Substitutions in a minibinder against a hemerythrin-like protein

The target, a hemerythrin-like domain-containing protein from Aquaspirillaceae (possibly one domain of it): MLPSEPLASPAAASFDAPLDMLTTCHQKVLRFCAQLEKLPGYLDTHGITPTVVTTLEGVLRYFDVAGPLHHADEERDLFPLLAQRAPDSQPLLTEIAIEHITLEGMWSRLREQLQAVNAGEAQALDVHLSQAFVQRYRAHIDHEENQLLPLAHQLLSADELEQIGDTMSARRRD

The starting binder, 71 residues long: MTFSERLKGLGLSKSTLKMVRQQVAKVEPGIYLSDSLTIDDMISILRKKLTDDQLDNFAYIAEEVKKRLFP

Predicted structure:
């Protein structure tokens, strides 16, 4: 059985608490990764069902839109303030940005396969690509949760967090 | 443009290119390079070990690092 989306988003995951919002985004990514992990086997067993189509559309919409926004929140809003506050964090920030670029490239390849299945042009997914994408994304989220976000909680002022929240909100208004 | 031309034109440091190598190695295991290599030595080894598609992906990542972090 494919996992379903959560029924409601908590109000505490607002742009007034931008670091909590980033963690909420990580939790959403993990839920979509769980769907991706199961999708090749489900497709192989059941074919292209309405459940598969609904899952494909949700995964495609999320990684095409929310993923790039999340990376931009970190790279454009968070990283400059962290680098200013802790210049010796720059190797960590560079490593995470490289992870973003790598995941975006893997997504580009996986997306093409998912679109082909959604269009009825393909009947299967490359399980190695989907598993590699999920594995790398999970490791990336662990990296951010264990290294990046604790640093941000330690170093950033209330005023800097407010600035981040305002910019994150503005990025989404259009 | 060749792989070598793409990488040399970026002006990225050895340490930044090392980080790209390490990230690529997590996806495509079997790539091992000494930390003491020159950029030219690194390029030579990568050209010997990677397929054309893998080289293009490596160059793409390096180009995006330049664009996003070191414009």
């Amino acid at each position: 059985m494919l996992p379903s989306e959560p029924l409601a988003s908590p109000a505490a995951a607002s742009f007034d608490a931008p670091l909590d919002m980033l963690t909420t985004c990580h939790q959403k990514v993990l839920r979509f990764c769980a769907q991706l992990e199961k999708l090749p086997g489900y497709l192989d067993t059941h074919g292209i069902t309405p459940t598969v189509v609904t899952t494909l559309e949700g995964v495609l919409r999320y990684f095409d839109v929310a993923g790039p926004l999340h990376h931009a929140d970190e790279e454009r809003d968070l990283f400059p303030l962290l680098a200013q506050r802790a210049p010796d964090s720059q190797p960590l920030l560079t490593e995470i940005a490289i992870e973003h670029i790598t995941l975006e490239g893997m997504w580009s390849r996986l997306r093409e396969q998912l679109q082909a299945v959604n269009a009825g042009e393909a009947q299967a997914l490359d399980v190695h690509l989907s598993q590699a994408f999920v594995q790398r994304y999970r490791a990336h989220i662990d990296h951010e949760e264990n290294q990046l976000l604790p640093l941000a909680h330690q170093l950033l002022s209330a005023d800097e967090l407010e600035q981040i929240g305002d910019t994150m909100s503005a990025r989404r208004r259009d | 443009m060749t792989f070598s031309e793409r990488l040399k034109g970026l002006g990225l440091s050895k340490s930044t290119l090392k980080m790209v190598r390490q990230q690529v190695a997590k996806v495509e295991p079997g790539i091992y390079l000494s930390d003491s290599l020159t950029i030219d030595d690194m390029i030579s080894i990568l050209r010997k070990k990677l397929t054309d598609d893998q080289l293009d992906n490596f160059a793409y990542i390096a180009e995006e690092v330049k664009k996003r972090l070191f414009p």

The site is a helical surface where target Thr94, Ala97, Ile98 and Ile101 offer a largely nonpolar patch, bordered by Glu75, Glu95, Glu104 and Arg136. The starting binder meets it with helix 2 (Met19, Gln23, Lys26, Val27) and helix 4 (Ile61, Glu64, Val65, Arg68, Leu69). All structures and binding outcomes here are computed; none is measured. Each trial modifies the baseline, meaning the best design so far.

Trial 1. With Glu64Asp, the binder is predicted to bind much more weakly. Glu64 rests against target Ile101, and aspartate keeps the charge on a shorter side chain. The variant cannot be placed reliably, so its contacts offer no explanation. Glu64 stays.

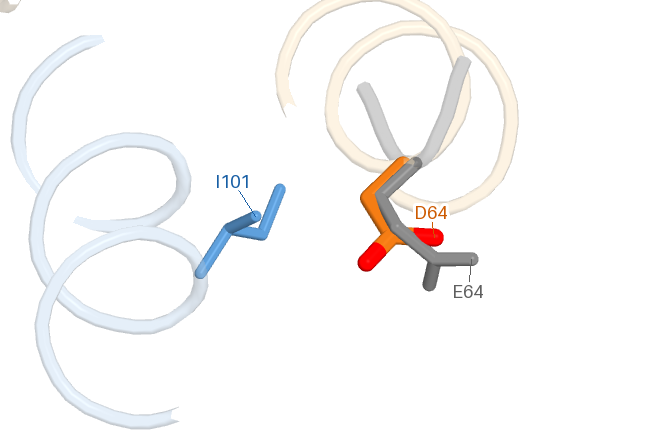
Glu64Asp overlaid on the earlier pose beside target Ile101, with the old side chain gray, the new one orange and the target blue. The close-ups each come from a single predicted structure, whose polar contacts are dashed; the description keeps to bonds found in a majority of the models.

Trial 2. Lys66Gln makes the modelled interaction stronger. Neither side chain touches the target steadily, so the effect appears indirect. Binder Met19 and Ile61 gain target Ile98, and target Glu95 trades its contact with Met19 for a hydrogen bond from Gln23. Binder Lys26 leaves target Arg136, which may relieve repulsion between positive charges. Gln66 joins the baseline.

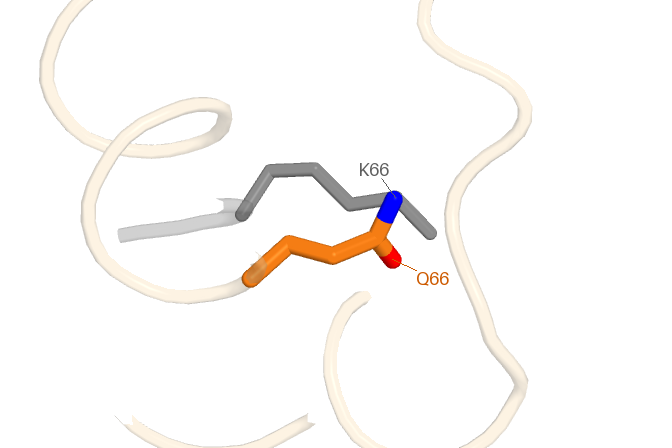
Lys66Gln, with no target residue near enough to draw.

Trial 3. After Gln23Arg, the modelled interaction gets much weaker. Both residues touch target Ile98, but arginine exchanges the hydrogen bond to target Glu95 for one to Thr102 and lies near Arg136. In this pose, the meeting of like charges is a plausible cost. The baseline keeps Gln23.

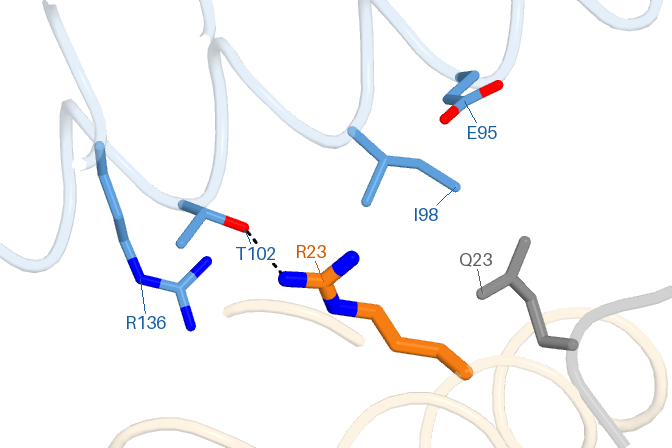
Gln23Arg with target Glu95, Ile98, Thr102 and Arg136.

Trial 4. Pro29Tyr and Asp41Glu together give a design predicted to bind much more tightly. Neither position, in helices 2 and 3 respectively, has a steady target partner before or after. Binder Met19 and Gln23, however, leave target Ile98 for Pro91, whose backbone accepts a hydrogen bond from Gln23. Replacing a rigid proline might let helix 2 settle differently, but the two substitutions cannot be separated. Both carry forward.

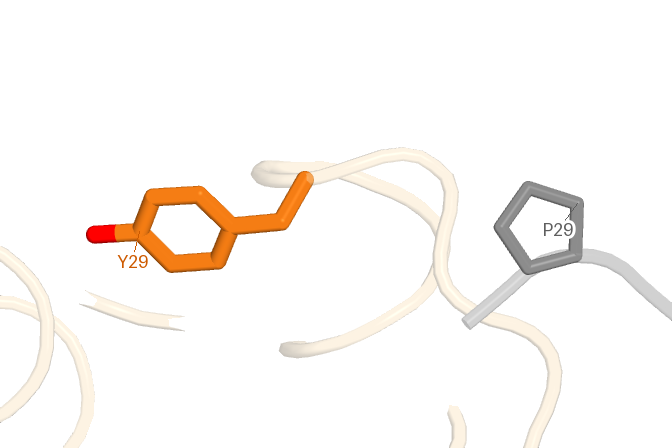
Pro29Tyr, with the old binder overlaid on the new pose and no target residue within drawing range.

Trial 5. Lys14Glu, Arg21Ile, Gln23Arg and Ser44Glu strengthen the modelled interaction. Only position 23 contacts the target. Arginine still lies along target Pro91, Thr94 and Glu95, giving up the backbone hydrogen bond but forming a salt bridge with Glu95. Binder Val65 loosens from target Ile98 and Ile101. Unlike in trial 3, arginine finds an opposite charge, which may help, though the other substitutions could contribute. All four enter the baseline.

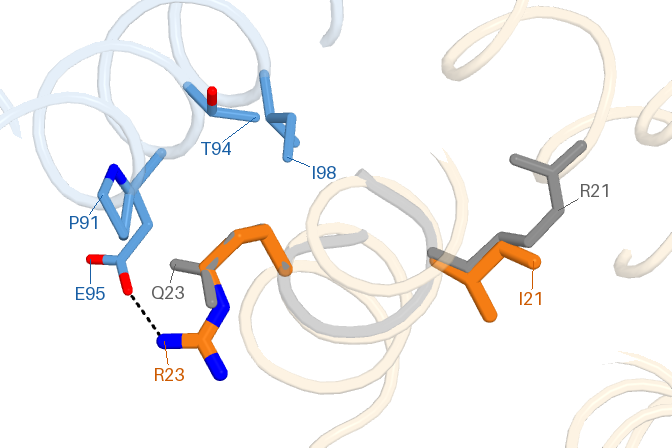
Gln23Arg and Arg21Ile with target Pro91, Thr94, Glu95 and Ile98.

Trial 6. The design carrying Lys26Arg, Glu28Lys, Glu64Trp and Leu69Met is predicted to bind far more weakly. In the baseline, binder Glu28 touches target Ile98, hydrogen-bonds to Thr102 and forms a salt bridge with Arg136; lysine only grazes the last two. Arg26 keeps the bridge to target Glu95, Trp64 still meets target Ile101, and Met69 swaps target Thr94 for Leu93. The pose also shifts, costing binder Arg23 and Ile61 some packing. The charge reversal at 28 is a likely contributor, and nothing is kept.

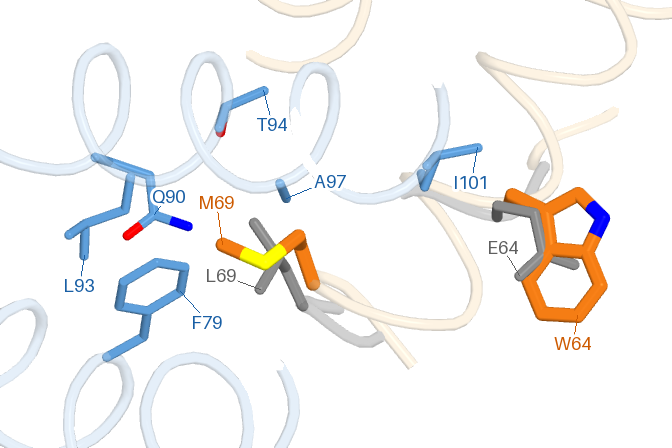
Leu69Met and Glu64Trp with target Phe79, Leu93, Thr94, Ala97 and Ile101.

Trial 7. Glu28Asp, Ile61Leu, Arg68Trp and Phe70Leu leave the modelled interaction much weaker. Binder Arg68 normally bridges target Glu75 and Glu104, which neutral tryptophan cannot do. The other substitutions alter the binder's partners for target Arg136, Ile98, Ile101 and Gln90. No dependable pose emerges, so the cause remains uncertain, and the baseline stands.

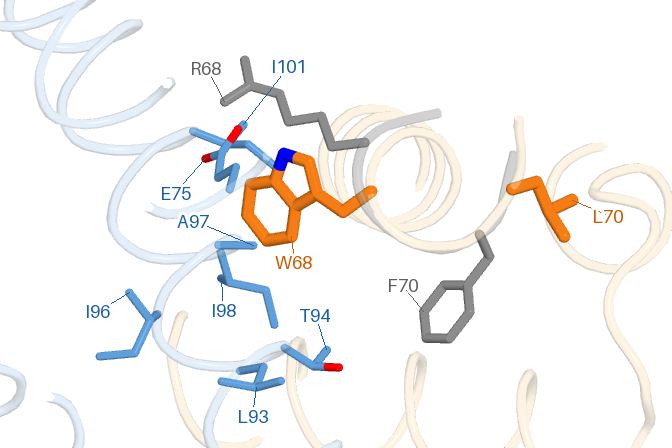
Arg68Trp and Phe70Leu overlaid on the earlier pose, near target Glu75, Leu93, Thr94, Ala97 and Ile101.

Trial 8. With Val24Ile and Leu69Met, predicted binding is about the same. Ile24 touches target Ile98 as valine does. Met69 retains target Phe79 and Ala97 while exchanging Thr94 for Leu93. Both positions seem to accept a similar hydrophobic side chain, which suggests that Met69 alone does not explain trial 6. Neither substitution is adopted.

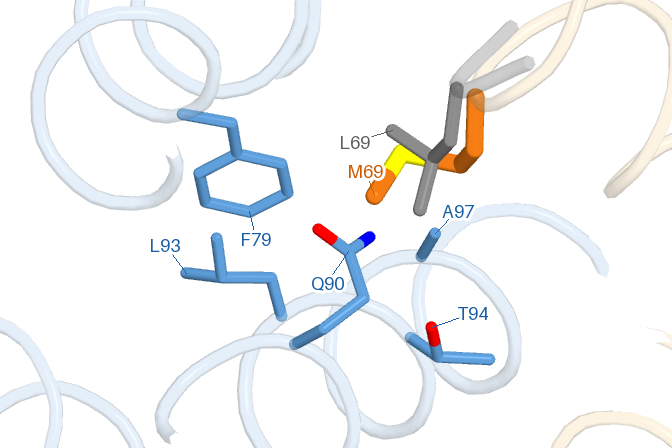
Leu69Met with target Phe79, Gln90, Leu93, Thr94 and Ala97.

Trial 9. Glu64Asp, made on the present baseline, leaves the modelled interaction essentially unchanged. Aspartate reaches target Ile101 just as glutamate does. The loss in trial 1 therefore seems to depend on the surrounding design, perhaps because the starting pose is more easily unsettled. Glu64 remains.

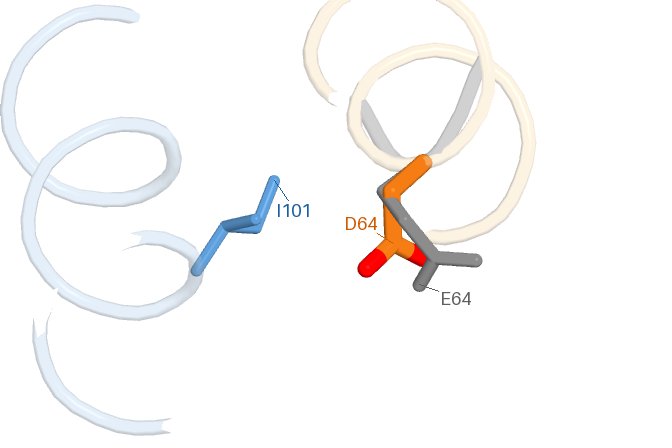
Glu64Asp beside target Ile101.

Trial 10. Under Arg23Leu, Glu28Trp, Ile61Trp and Glu64Ile, the modelled interaction gets far weaker. Leu23 preserves arginine's packing but cannot pair with the charge of target Glu95. Trp28 merely touches target Thr102, without the hydrogen bond or the Arg136 bridge. Both tryptophans lose target Ile98, while positions 61 and 64 keep Ile101. New packing by binder Met19 and Val65 apparently cannot make up for the lost polar pairings. The set is dropped.

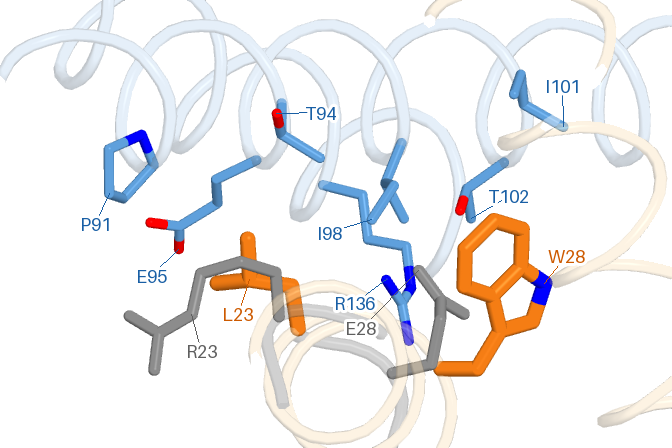
Arg23Leu and Glu28Trp with target Pro91, Thr94, Glu95, Ile98, Thr102 and Arg136.

Trial 11. Met19Ser makes no appreciable difference to predicted binding. Methionine lies against target Pro91 and Thr94, whereas the small serine makes no lasting contact. That packing seems to contribute little: a residue can touch the target without being needed. The baseline retains Met19.

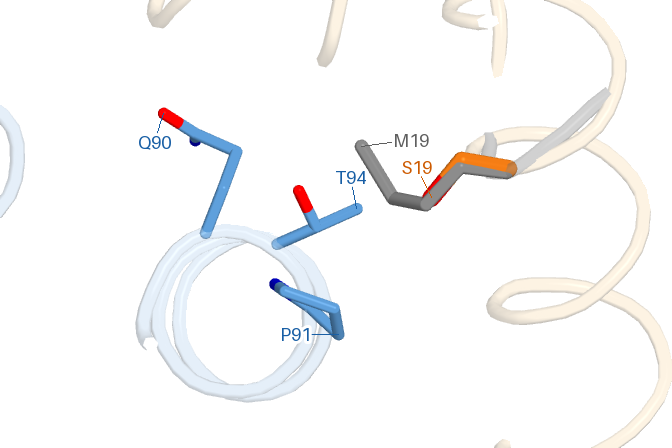
Met19Ser with target Gln90, Pro91 and Thr94.

Trial 12. With Arg23Asn and Leu69Tyr, the binder is predicted to bind much more weakly. Asn23 hydrogen-bonds to the backbone of target Pro91 and touches Thr94, but loses Glu95. Tyr69 meets target Phe79, Leu93 and Ala97, the same partners as the tolerated methionine. The missing Glu95 contact, tyrosine's bulky ring and hydroxyl, or both could be responsible. Neither carries forward.

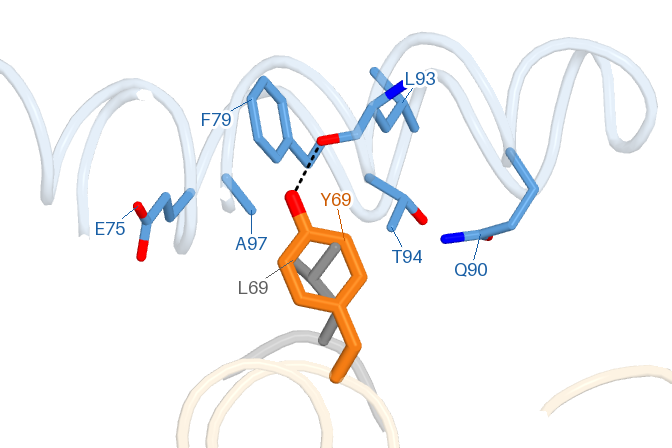
Leu69Tyr with target Glu75, Phe79, Leu93, Thr94 and Ala97.

Trial 13. Arg23His holds the modelled interaction about level. Histidine loses target Thr94 but stays against Pro91 and Glu95, with a hydrogen bond replacing the salt bridge. A polar link to Glu95 may thus be enough here, something both Leu23 and Asn23 lack. Arg23 stays.

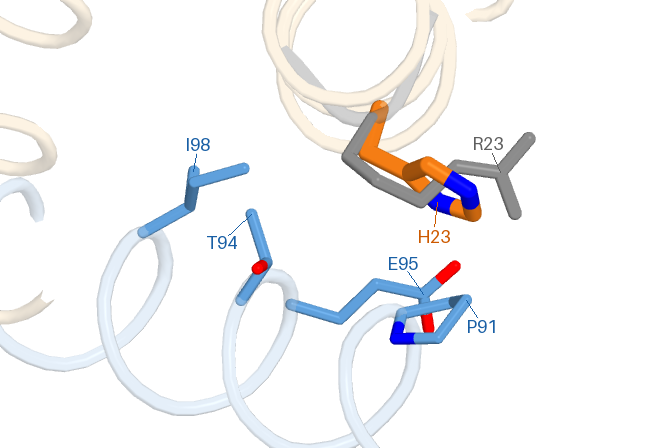
Arg23His with target Pro91, Thr94, Glu95 and Ile98.

Trial 14. Val24Ala, Val27Ala, Val65Ile and Phe70Gly weaken the modelled interaction. The alanines scarcely reach target Ile98, and Gly70, in the terminal loop, loses target Gln90. Binder Lys26 also loses its bridge to target Glu95. Ile65 gains packing against target Ala97, Ile98 and Ile101, but this apparently does not offset the three trimmed side chains. The baseline is unchanged.

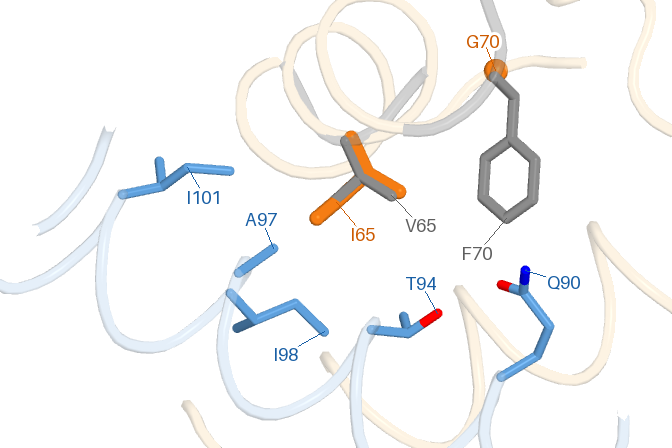
Val65Ile and Phe70Gly with target Gln90, Thr94, Ala97, Ile98 and Ile101.

Trial 15. Combining Lys26Arg, Tyr60Ile, Glu64Leu and Arg68Asp yields a design predicted to bind far more weakly. In the baseline, Lys26 pairs with target Glu95, while Glu64 touches target Ile101 and Tyr60 only brushes it. Asp68 would put a negative charge where arginine bridges target Glu75 and Glu104. Repulsion is plausible, but with four substitutions and no trustworthy pose it remains an inference. None is kept.

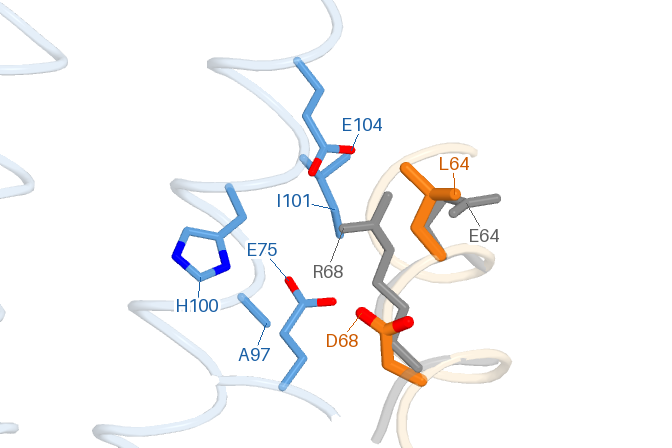
Arg68Asp and Glu64Leu overlaid on the earlier pose, with target Glu75, Ala97, His100, Ile101 and Glu104.

The best design overall is the one from trial 5: MTFSERLKGLGLSESTLKMVIQRVAKVEYGIYLSDSLTIDEMIEILRKKLTDDQLDNFAYIAEEVQKRLFP

It carries Lys14Glu, Arg21Ile, Gln23Arg, Pro29Tyr, Asp41Glu, Ser44Glu and Lys66Gln. It is predicted to bind much more tightly than the starting binder, and its interface is modelled with confidence.

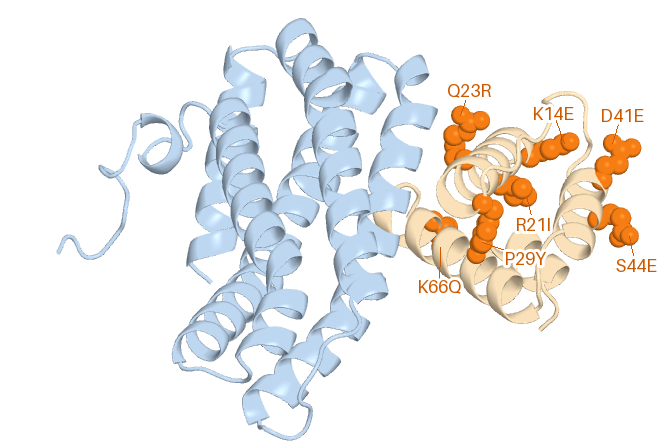
The final complex, with the target pale blue, the binder pale orange and the side chains that differ from the start as orange spheres.

Against this target, the predictions favor a hydrophobic center with complementary charges around it. Binder Val24, Val27 and Ile61 cover target Ile98, with Ile61 also reaching Ile101, and binder Leu69 sits against target Phe79, Thr94 and Ala97. Medium-sized nonpolar side chains appear to suit these positions. At the rim, the favored binder offers Arg68 to target Glu75 and Glu104, Glu28 to target Thr102 and Arg136, and Lys26 plus arginine or histidine at 23 to target Glu95. In the final setting, binder position 19 tolerates serine and 64 tolerates aspartate.

The predictions argue against reversing or removing the charges at binder positions 28 and 68, losing the polar link from 23, trimming the central valines, or placing large aromatics at 61 and 69, although these warnings rest mostly on combined substitutions. They also favor attention to context: positions away from the target can reshape the modelled interface, and the same substitution can fare differently once the pose has moved.